# Antibody contacts on a GPW/gp25 family protein

This site on a GPW/gp25 family protein from Neisseriales mixes two kinds of chemistry. A strand and turn rich in aspartates lie beside a helix bearing methionines and an arginine, so a binder has to cover nonpolar surface without leaving buried charges unpaired.

Target sequence: MDHVRQSIRKILTTPIGSRVMRRDFGSLIPDLIDQPMNGRTRMLLMSASVMAIARWETRVSLTGVMVDIDADGRVVADIDLSLRGRADNERITMMLR

Starting antibody Fv: VH: EVQLVESGGGLVKPGGSLKLSCTASGFTFSDYYMSWVRQTPEKRLEWVAFISRGGERIYYPDTVKGRFTISRDNAENTLYLQMSSLKSEDTAIYYCARSQQKPFDYWGLGTTLTVSS VL: DIQMTQSPSSLSASLGGRVTITCKASQDVYDNLAWYQHKPGKGPRLLIHYASTLEPGIPSRFSGSGSGRDYSFSISNLEPEDVATYYCLQHYRRYSFGAGTKLELK

Co-folded model of the target and the binder:
């Protein structure tokens, strides 16, 4: 589980095109996070998270991703997933900004 | 149907303590941020506490910080507010409210706290 | 802290009429602005989120608009059930409510 958490963090925080050996690795999140944090930007962040995790972390099945602003103004991704072949759901929280 | 039911309100003297509860049903409680929001006698709404889905992030406005403690029990679908060092300014109707993407998309009916000599 | 200035504090209008309520934020809230209806003995009811998105089940005679610091909420074709107090909320940084607008029918 710690390897999966670290992998997801790297996937979400790596700008696409920033790795020399794998230019398609990463997500669009670094490009989106500086935009005004309205409802549209949150939907784009959710979509970007789902697409990147589904492509690059194949050991999991996503059951939900929500991007919210919490009471302190932090932009947070709440990620619900299960390891493939397991019944138990796991929950990961990632601070995006 | 979604339900949030607050309880534990009452009459308390200044300096006293009281614990509020909010029981949730009809939705997956552990998927939601939860907050306490109060309505003062002047009909103003004031946010007083926030707790994240797992309880790892908790925030308060300065007006209650150090005196109020929010907590949750996801196994029992229950939100709590422990209040201490109560002041007359804390007199209000206290609501619990849930958030997921949308701010406070469902509120309970409220429970009344009166702080009076 | 973000201050919300809501106007007017009260309104009196006729059945079938139209009213508009405004909220001005002390800084940009990037459409993180919601509108609530509150009737005595009940919890507030969310009507509009993200400035203009109507909640499911809310009649289309309710509407919201605005951006930046300046937001408006309107009710057209007023009905008796619309008698209530209305609040705006910013949720961009912390939570700040407007002072409320009490709507009465003539």
């Amino acid at each position: 589980m710690d390897h999966v958490r670290q992998s997801i963090r790297k996937i979400l925080t790596t700008p696409i095109g920033s790795r020399v050996m794998r230019r398609d690795f990463g997500s669009l999140i670094p490009d989106l996070i500086d935009q005004p944090m309205n409802g549209r930007t949150r939907m784009l962040l959710m979509s970007a998270s789902v697409m990147a995790i589904a492509r690059w972390e194949t050991r999991v099945s996503l059951t939900g991703v929500m991007v919210d602003i919490d009471a302190d103004g932090r932009v947070v991704a709440d990620i619900d997933l299960s390891l493939r072949g397991r019944a138990d759901n796991e929950r990961i929280t990632m601070m995006l900004r | 149907e979604v339900q949030l039911v607050e309880s534990g309100g009452g009459l308390v003297k200044p300096g006293g303590s009281l614990k509020l509860s909010c029981t949730a049903s009809g939705f997956t409680f552990s998927d939601y941020y939860m907050s306490w929001v109060r309505q003062t006698p002047e009909k103003r709404l004031e946010w007083v506490a926030f707790i994240s889905r797992g309880g790892e992030r908790i925030y308060y406005p300065d007006t209650v910080k150090g005196r109020f403690t929010i907590s949750r029990d996801n196994a029992e679908n229950t939100l709590y507010l422990q209040m201490s060092s109560l002041k007359s300014e804390d007199t209000a109707i206290y609501y619990c409210a849930r958030s997921q993407q949308k701010p406070f998309d469902y509120w309970g009916l409220g429970t009344t706290l009166t702080v009076s000599s | 802290d973000i201050q919300m200035t809501q106007s007017p504090s009260s309104l009196s209008a006729s059945l079938g009429g139209r009213v508009t309520i405004t909220c001005k934020a002390s800084q940009d809230v990037y459409d993180n602005l919601a509108w609530y209806q509150h009737k005595p003995g009940k919890g507030p009811r969310l009507l509009i989120h993200y400035a203009s998105t109507l909640e499911p089940g809310i009649p289309s005679r309710f509407s919201g608009s605005g951006s930046g610091r300046d937001y408006s909420f309107s009710i057209s074709n007023l009905e008796p059930e619309d008698v209530a107090t209305y609040y705006c909320l910013q949720h961009y940084r912390r939570y700040s409510f407007g002072a409320g607008t009490k709507l009465e029918l003539k």

Every structure and binding outcome here comes from prediction, and none is measured. Numbering is sequential along each chain and follows no antibody scheme. Antibody residues are labelled heavy-chain or light-chain, and all others belong to the target. Each trial is compared with the reference, the best design so far, and its substitutions carry forward only where stated.

## The acidic strand and turn

Trial 1 puts isoleucine in place of heavy-chain Tyr33, serine in place of heavy-chain Phe50 and tryptophan in place of light-chain Tyr30. The first two originals cover target Asp68, Asp70 and Ala71, with a hydrogen bond to Asp78, and the third touches Pro36. The set is computed to be strongly unfavorable. No reliable binding geometry emerges, possibly because two rings are removed from the strand and turn.

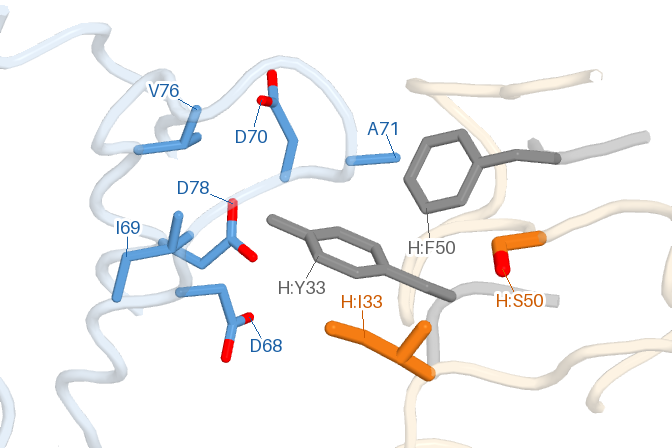
Isoleucine and serine in place of heavy-chain Tyr33 and Phe50 near Asp68, Asp70 and Ala71, with old side chains gray, new ones orange and target residues blue. Throughout, dashed lines are the polar contacts of just the one model drawn; some don't hold up in repeat predictions, and the text doesn't count them.

Trial 2 tests tryptophan in place of heavy-chain Tyr59, which lies over Asp70, Ala71 and Asp72 and hydrogen-bonds to Asp70. This is computed to be unfavorable. Tryptophan keeps only the Ala71 and Asp72 contacts, suggesting that tyrosine is better shaped to engage Asp70.

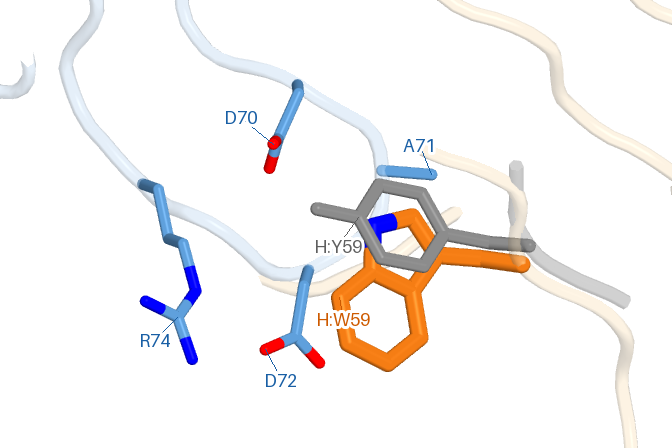
Tryptophan in place of heavy-chain Tyr59, beside Asp70, Ala71 and Asp72.

Trial 3 combines glycine in place of heavy-chain Phe50, serine in place of heavy-chain Arg57 and arginine in place of light-chain Tyr92. The phenylalanine covers Asp70 and Ala71, the original arginine forms a salt bridge with Asp70, and the tyrosine only grazes the target. The computed effect is strongly unfavorable, and the complex cannot be modelled with confidence. Lost packing and charge pairing may both contribute.

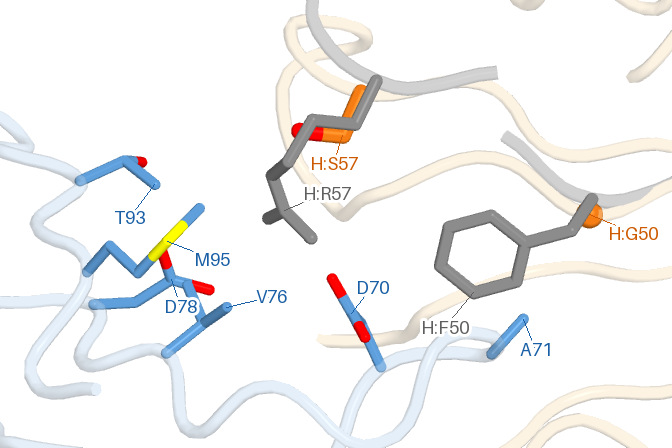
Serine and glycine in place of heavy-chain Arg57 and Phe50, near Asp70, Ala71 and Val76.

## The helix and its neighboring loop and strand

Trial 4 introduces serine in place of heavy-chain Asp31, phenylalanine in place of heavy-chain Gln101 and glutamine in place of light-chain Tyr30. The aspartate pairs with Arg91 but lies near Asp80, the original glutamine contacts Met66, Val67 and Asp68, and the tyrosine touches Pro36. The combination is computed to be favorable and becomes the reference.

Phenylalanine now rests against Gly39, Met43 and Met46 and keeps the backbone hydrogen bond to Asp68. The new glutamine retains Pro36 and bonds to the Met37 backbone, while serine gives up both the salt bridge and the nearby repulsion. Flexible, nonpolar methionines plausibly suit an aromatic ring, but no single substitution can take the credit.

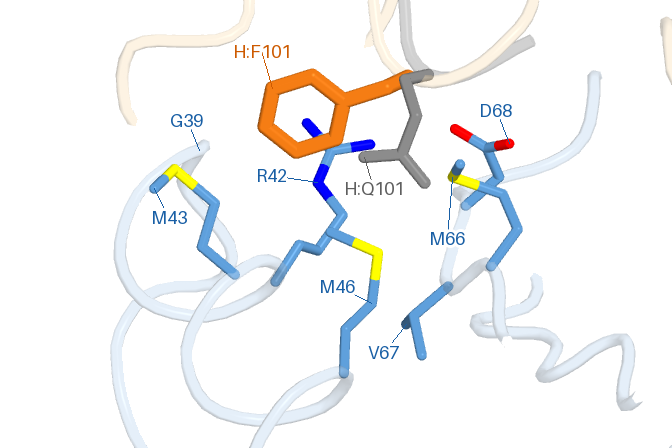
Phenylalanine in place of heavy-chain Gln101, among Gly39, Met43, Met46 and Met66.

Trial 5 uses tyrosine in place of heavy-chain Phe29, asparagine in place of light-chain Gln30 and tyrosine in place of light-chain Asn32. The phenylalanine has no lasting target contact, whereas both light-chain originals bond to the Met37 backbone. The result is computed to be strongly unfavorable. Both bonds disappear, and the new light-chain tyrosine reaches Ile69, Gly73 and Arg97, apparently a poor exchange.

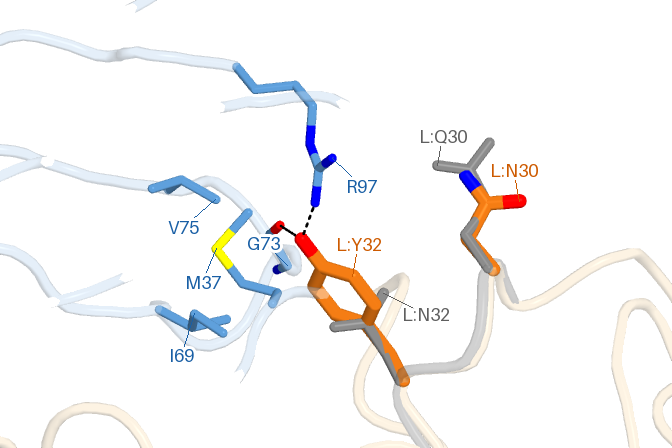
Tyrosine and asparagine in place of light-chain Asn32 and Gln30 near Met37, Ile69 and Arg97, with the old binder overlaid on the new pose.

Trial 6 has phenylalanine in place of heavy-chain Tyr33, methionine in place of heavy-chain Tyr59 and leucine in place of light-chain Tyr92. The first two tyrosines cover Asp68 and the Asp70 turn, and the third brushes Ile69, Gly73 and Arg97. Together these are computed to be highly unfavorable. Local packing largely survives, but methionine loses the hydrogen bond to Asp70, which may be part of the cost.

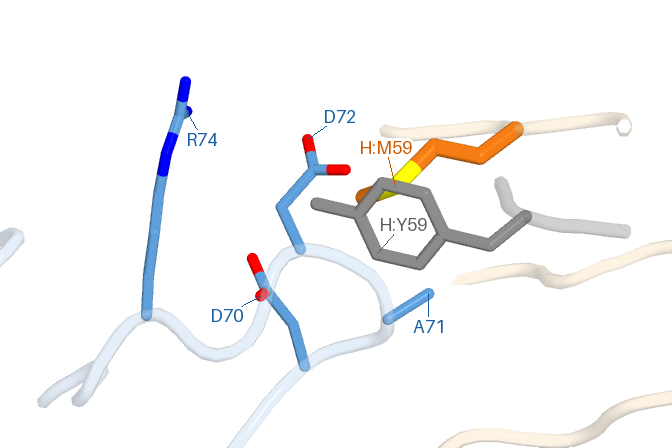
Methionine in place of heavy-chain Tyr59, beside Asp70, Ala71 and Asp72.

Trial 7 places proline in place of heavy-chain Phe101, whose ring meets the helix while its backbone bonds to Asp68. Proline is computed to be unfavorable. It touches only Met66, probably because it has neither the reach for the helix nor a backbone NH to donate.

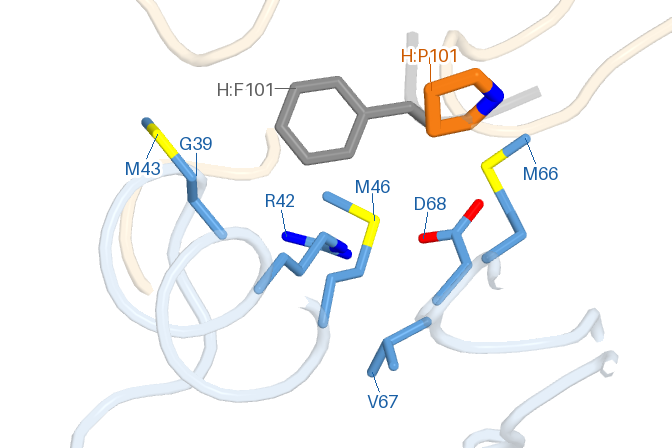
Proline in place of heavy-chain Phe101, near Met43, Met46, Met66 and Asp68.

## Around Asp68 and Ala71

Trial 8 examines histidine in place of heavy-chain Tyr33, which rests on Asp68 and Asp70. This single substitution is computed to be strongly unfavorable. Histidine hydrogen-bonds to Asp68 but leaves Asp70, and heavy-chain contacts with Ala71 and Arg91 are lost elsewhere. The larger ring may help seat the whole chain.

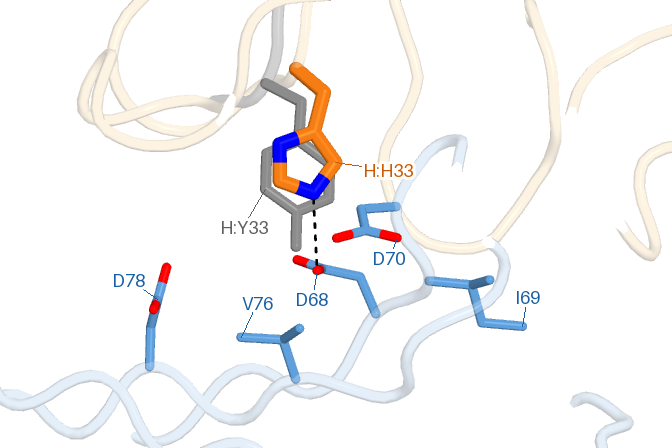
Histidine in place of heavy-chain Tyr33, near Asp68, Asp70 and Asp78.

Trial 9 puts glutamine in place of light-chain Tyr95, which touches Ala71. The substitution is computed to be roughly neutral, and the reference stays. Glutamine makes the same contact, so a ring seems unnecessary here.

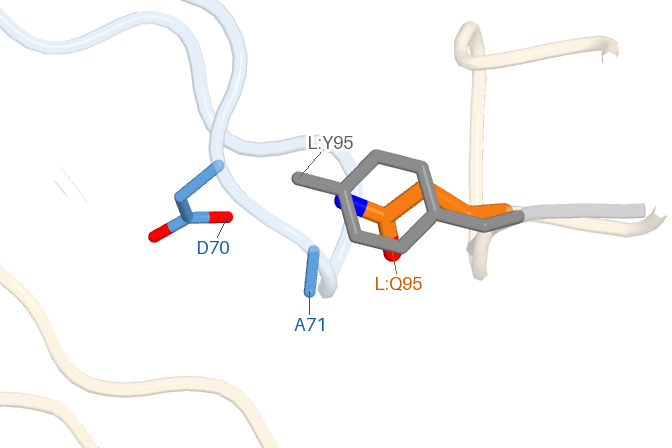
Glutamine in place of light-chain Tyr95, beside Asp70 and Ala71.

Trial 10 brings valine in place of heavy-chain Gly54, asparagine in place of heavy-chain Tyr59 and serine in place of light-chain Arg94. The originals respectively graze Arg91, cover the Asp70 turn and bond backbone to backbone with Ala71. The outcome is computed to be very unfavorable. Serine preserves the backbone bond, valine makes no stable contact and asparagine touches only Ala71. Reduced coverage of the turn is a likely contributor.

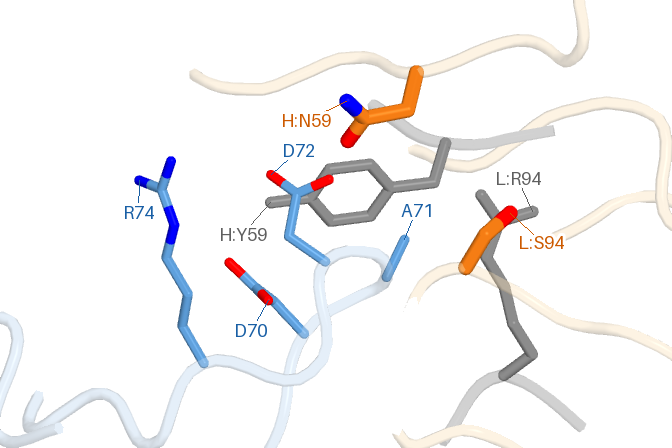
Asparagine in place of heavy-chain Tyr59 and serine in place of light-chain Arg94, near Asp70, Ala71 and Asp72.

## The light-chain face from helix to turn

Trial 11 tests threonine in place of light-chain Tyr50, with isoleucine in place of both light-chain Tyr92 and light-chain Arg94. The first tyrosine contacts Gly39 and hydrogen-bonds to Arg42, the second skims the target, and the arginine's backbone bonds to Ala71. This set is computed to be strongly unfavorable. The antibody has no dependable placement, so contacts cannot identify the cause.

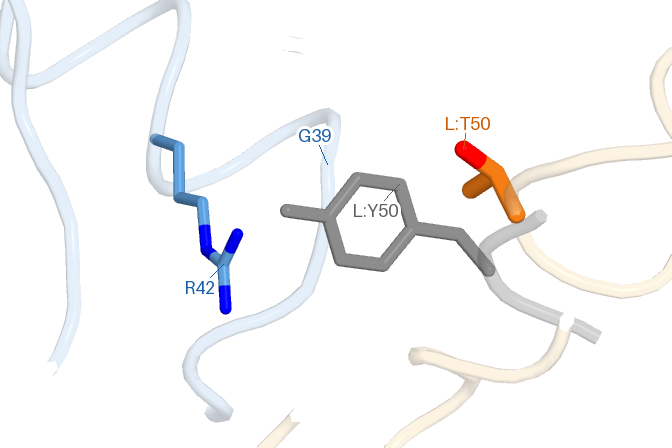
Threonine in place of light-chain Tyr50, beside Gly39 and Arg42.

Trial 12 exchanges aromatics: tyrosine in place of heavy-chain Phe101, tryptophan in place of light-chain Tyr92 and phenylalanine in place of light-chain Tyr95. The originals meet the helix methionines, brush Ile69 and touch Ala71, respectively. The exchange is computed to be highly unfavorable. The new tyrosine contacts Gly39 and Arg42 but loses Met43, Met46 and the Asp68 bond, while the other two positions change little. Its hydroxyl may fit poorly among methionines, though that effect is not isolated.

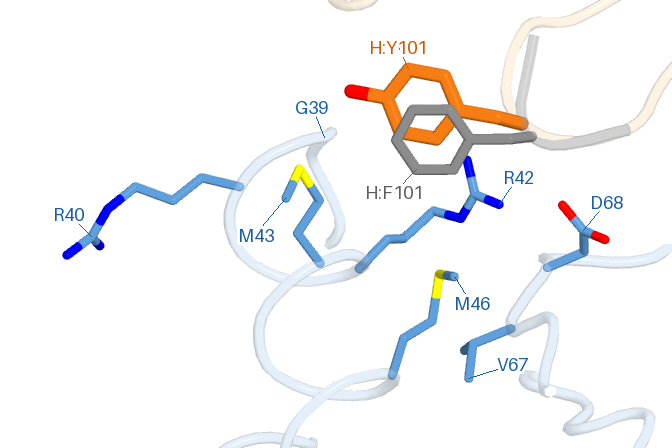
Tyrosine in place of heavy-chain Phe101, near Gly39, Arg42, Met43 and Met46.

Trial 13 combines tyrosine in place of heavy-chain Phe50, phenylalanine in place of heavy-chain Tyr59 and serine in place of light-chain Asn32. Both original rings cover Asp70 and Ala71, and the asparagine bonds to Met37. The computed result is strongly unfavorable. The rings still pack, but hydrogen bonds to Asp70 and Met37 vanish, and heavy-chain Phe101 leaves Met43 and Met46. Any of these losses could matter.

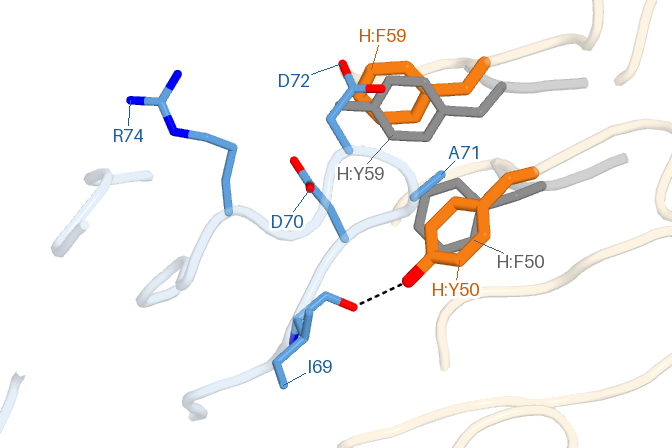
Phenylalanine and tyrosine in place of heavy-chain Tyr59 and Phe50, around Asp70, Ala71 and Asp72.

Trial 14 uses serine in place of light-chain Tyr50, which lies against Gly39 and Arg42 and hydrogen-bonds to the latter. Serine is computed to be favorable and is carried into the reference. It only grazes Gly39, but heavy-chain Phe101 gains packing against Arg42 and Met66 and a backbone hydrogen bond to Arg42. The smaller side chain may let the heavy-chain loop settle against the helix, so a residue's own contacts can be worth less than the room it leaves a neighbor.

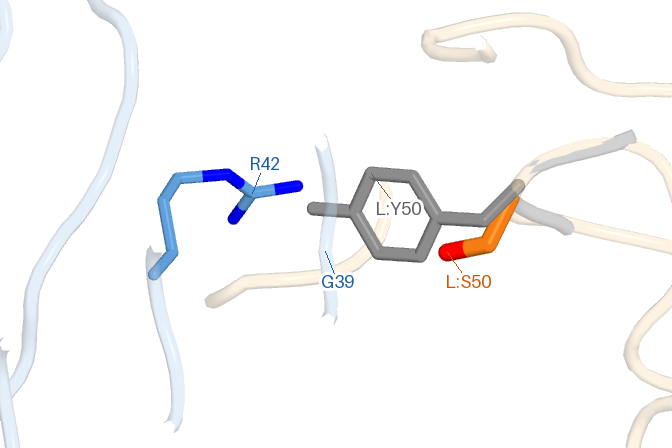
Serine in place of light-chain Tyr50, beside Gly39 and Arg42.

## Both sides of the Ala71 turn

Trial 15 puts isoleucine in place of light-chain Arg94, whose backbone bonds to that of Ala71. This is computed to be strongly unfavorable. Simple packing replaces the bond, and heavy-chain Tyr33 and Phe50 both lose Asp70. Branching close to the backbone may disturb a geometry that arginine and serine allow. The same substitution could also account for trial 11.

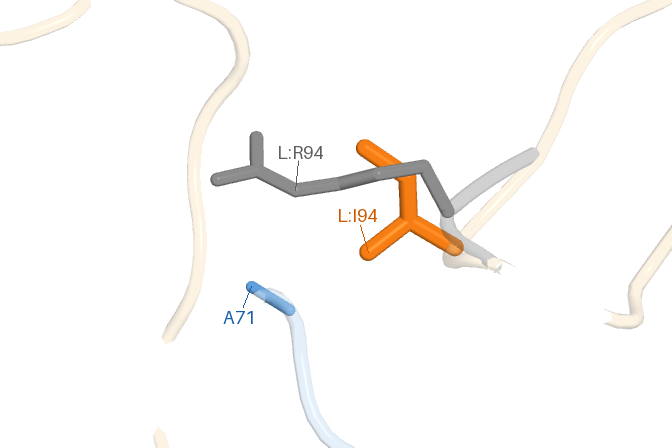
Isoleucine in place of light-chain Arg94 beside Ala71, with the old binder overlaid on the new pose.

Trial 16 introduces valine in place of heavy-chain Phe50, asparagine in place of heavy-chain Arg57 and phenylalanine in place of heavy-chain Tyr59. All three originals engage Asp70, through packing, a salt bridge and a hydrogen bond. Replacing them is computed to be very unfavorable. No trustworthy complex results, plausibly because this carboxylate loses several partners at once.

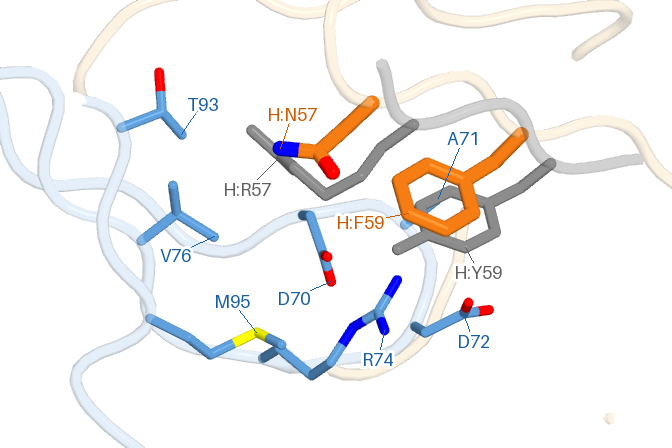
Phenylalanine and asparagine in place of heavy-chain Tyr59 and Arg57, near Asp70, Asp72 and Val76.

Trial 17 tests lysine in place of light-chain Tyr95, which rests on Ala71. Lysine is computed to be strongly unfavorable. It finds no stable partner despite the acidic turn, and heavy-chain rings lose contacts with Asp70 and Ala71. Since glutamine is tolerated, the likelier problem is the cost of accommodating a charge here.

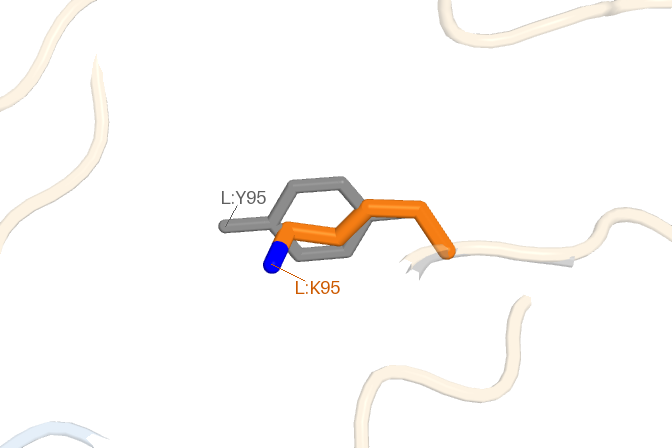
Lysine in place of light-chain Tyr95, with the old binder overlaid on the new pose and no target residue close enough to draw.

Trial 18 has serine in place of heavy-chain Tyr33, phenylalanine in place of heavy-chain Tyr59 and serine in place of light-chain Asp31. The tyrosines cover Asp68 and the Asp70 turn, and the aspartate lightly touches Asn38. The combination is computed to be highly unfavorable. The antibody shifts, with the heavy-chain serine bonding to Asp68 and the light-chain serine making no lasting contact. Phenylalanine covers the turn without bonding to Asp70. Weaker engagement of that aspartate probably contributes.

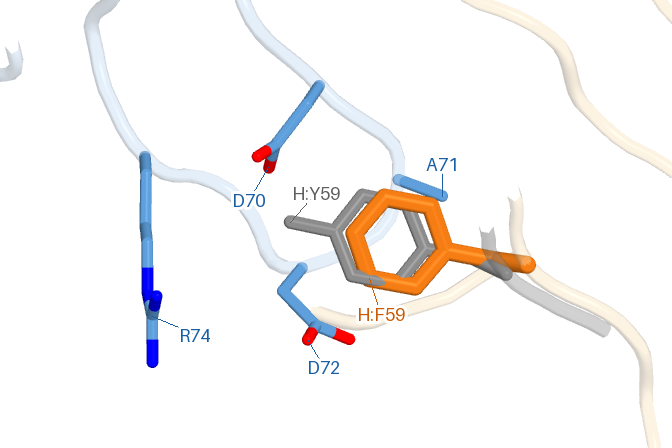
Phenylalanine in place of heavy-chain Tyr59, beside Asp70, Ala71 and Asp72.

## The whole interface

The best design is the reference from trial 14, computed to be far more favorable than the start. It carries serine in place of heavy-chain Asp31, phenylalanine in place of heavy-chain Gln101, glutamine in place of light-chain Tyr30 and serine in place of light-chain Tyr50.

Final sequence: VH: EVQLVESGGGLVKPGGSLKLSCTASGFTFSSYYMSWVRQTPEKRLEWVAFISRGGERIYYPDTVKGRFTISRDNAENTLYLQMSSLKSEDTAIYYCARSQFKPFDYWGLGTTLTVSS VL: DIQMTQSPSSLSASLGGRVTITCKASQDVQDNLAWYQHKPGKGPRLLIHSASTLEPGIPSRFSGSGSGRDYSFSISNLEPEDVATYYCLQHYRRYSFGAGTKLELK

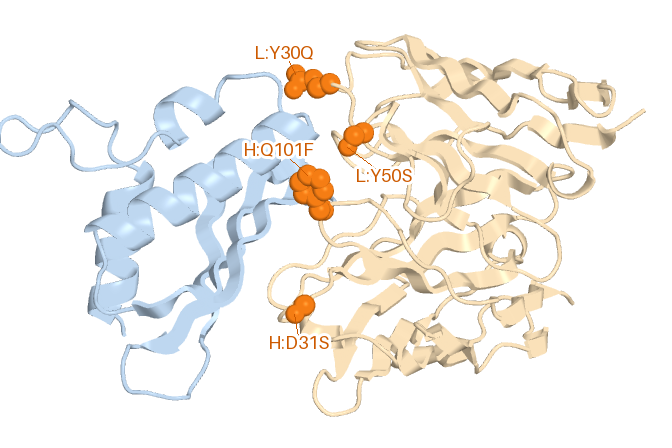
The final complex, with the target pale blue, the binder pale orange and side chains that differ from the start as orange spheres.

At the acidic strand and turn, the predictions favor aromatic cover combined with polar partners. Heavy-chain Tyr33, Trp47 and Phe50 supply rings, heavy-chain Tyr59 adds a hydrogen bond to Asp70, and heavy-chain Arg53 and Arg57 pair with aspartates. Beside Ala71, they favor an intact backbone bond from light-chain Arg94 and an uncharged residue, tyrosine or glutamine, at light-chain position 95.

At the helix, they favor a nonpolar ring with a free backbone NH at heavy-chain position 101 and a small serine at light-chain position 50. The amides of light-chain Gln30 and Asn32 hold the Met37 backbone, although their value is tested only in combinations.

The predictions argue against a smaller ring at heavy-chain position 33, tryptophan at heavy-chain 59, proline at heavy-chain 101, isoleucine at light-chain 94 and lysine at light-chain 95. They also weigh heavily against removing several partners of Asp70 together.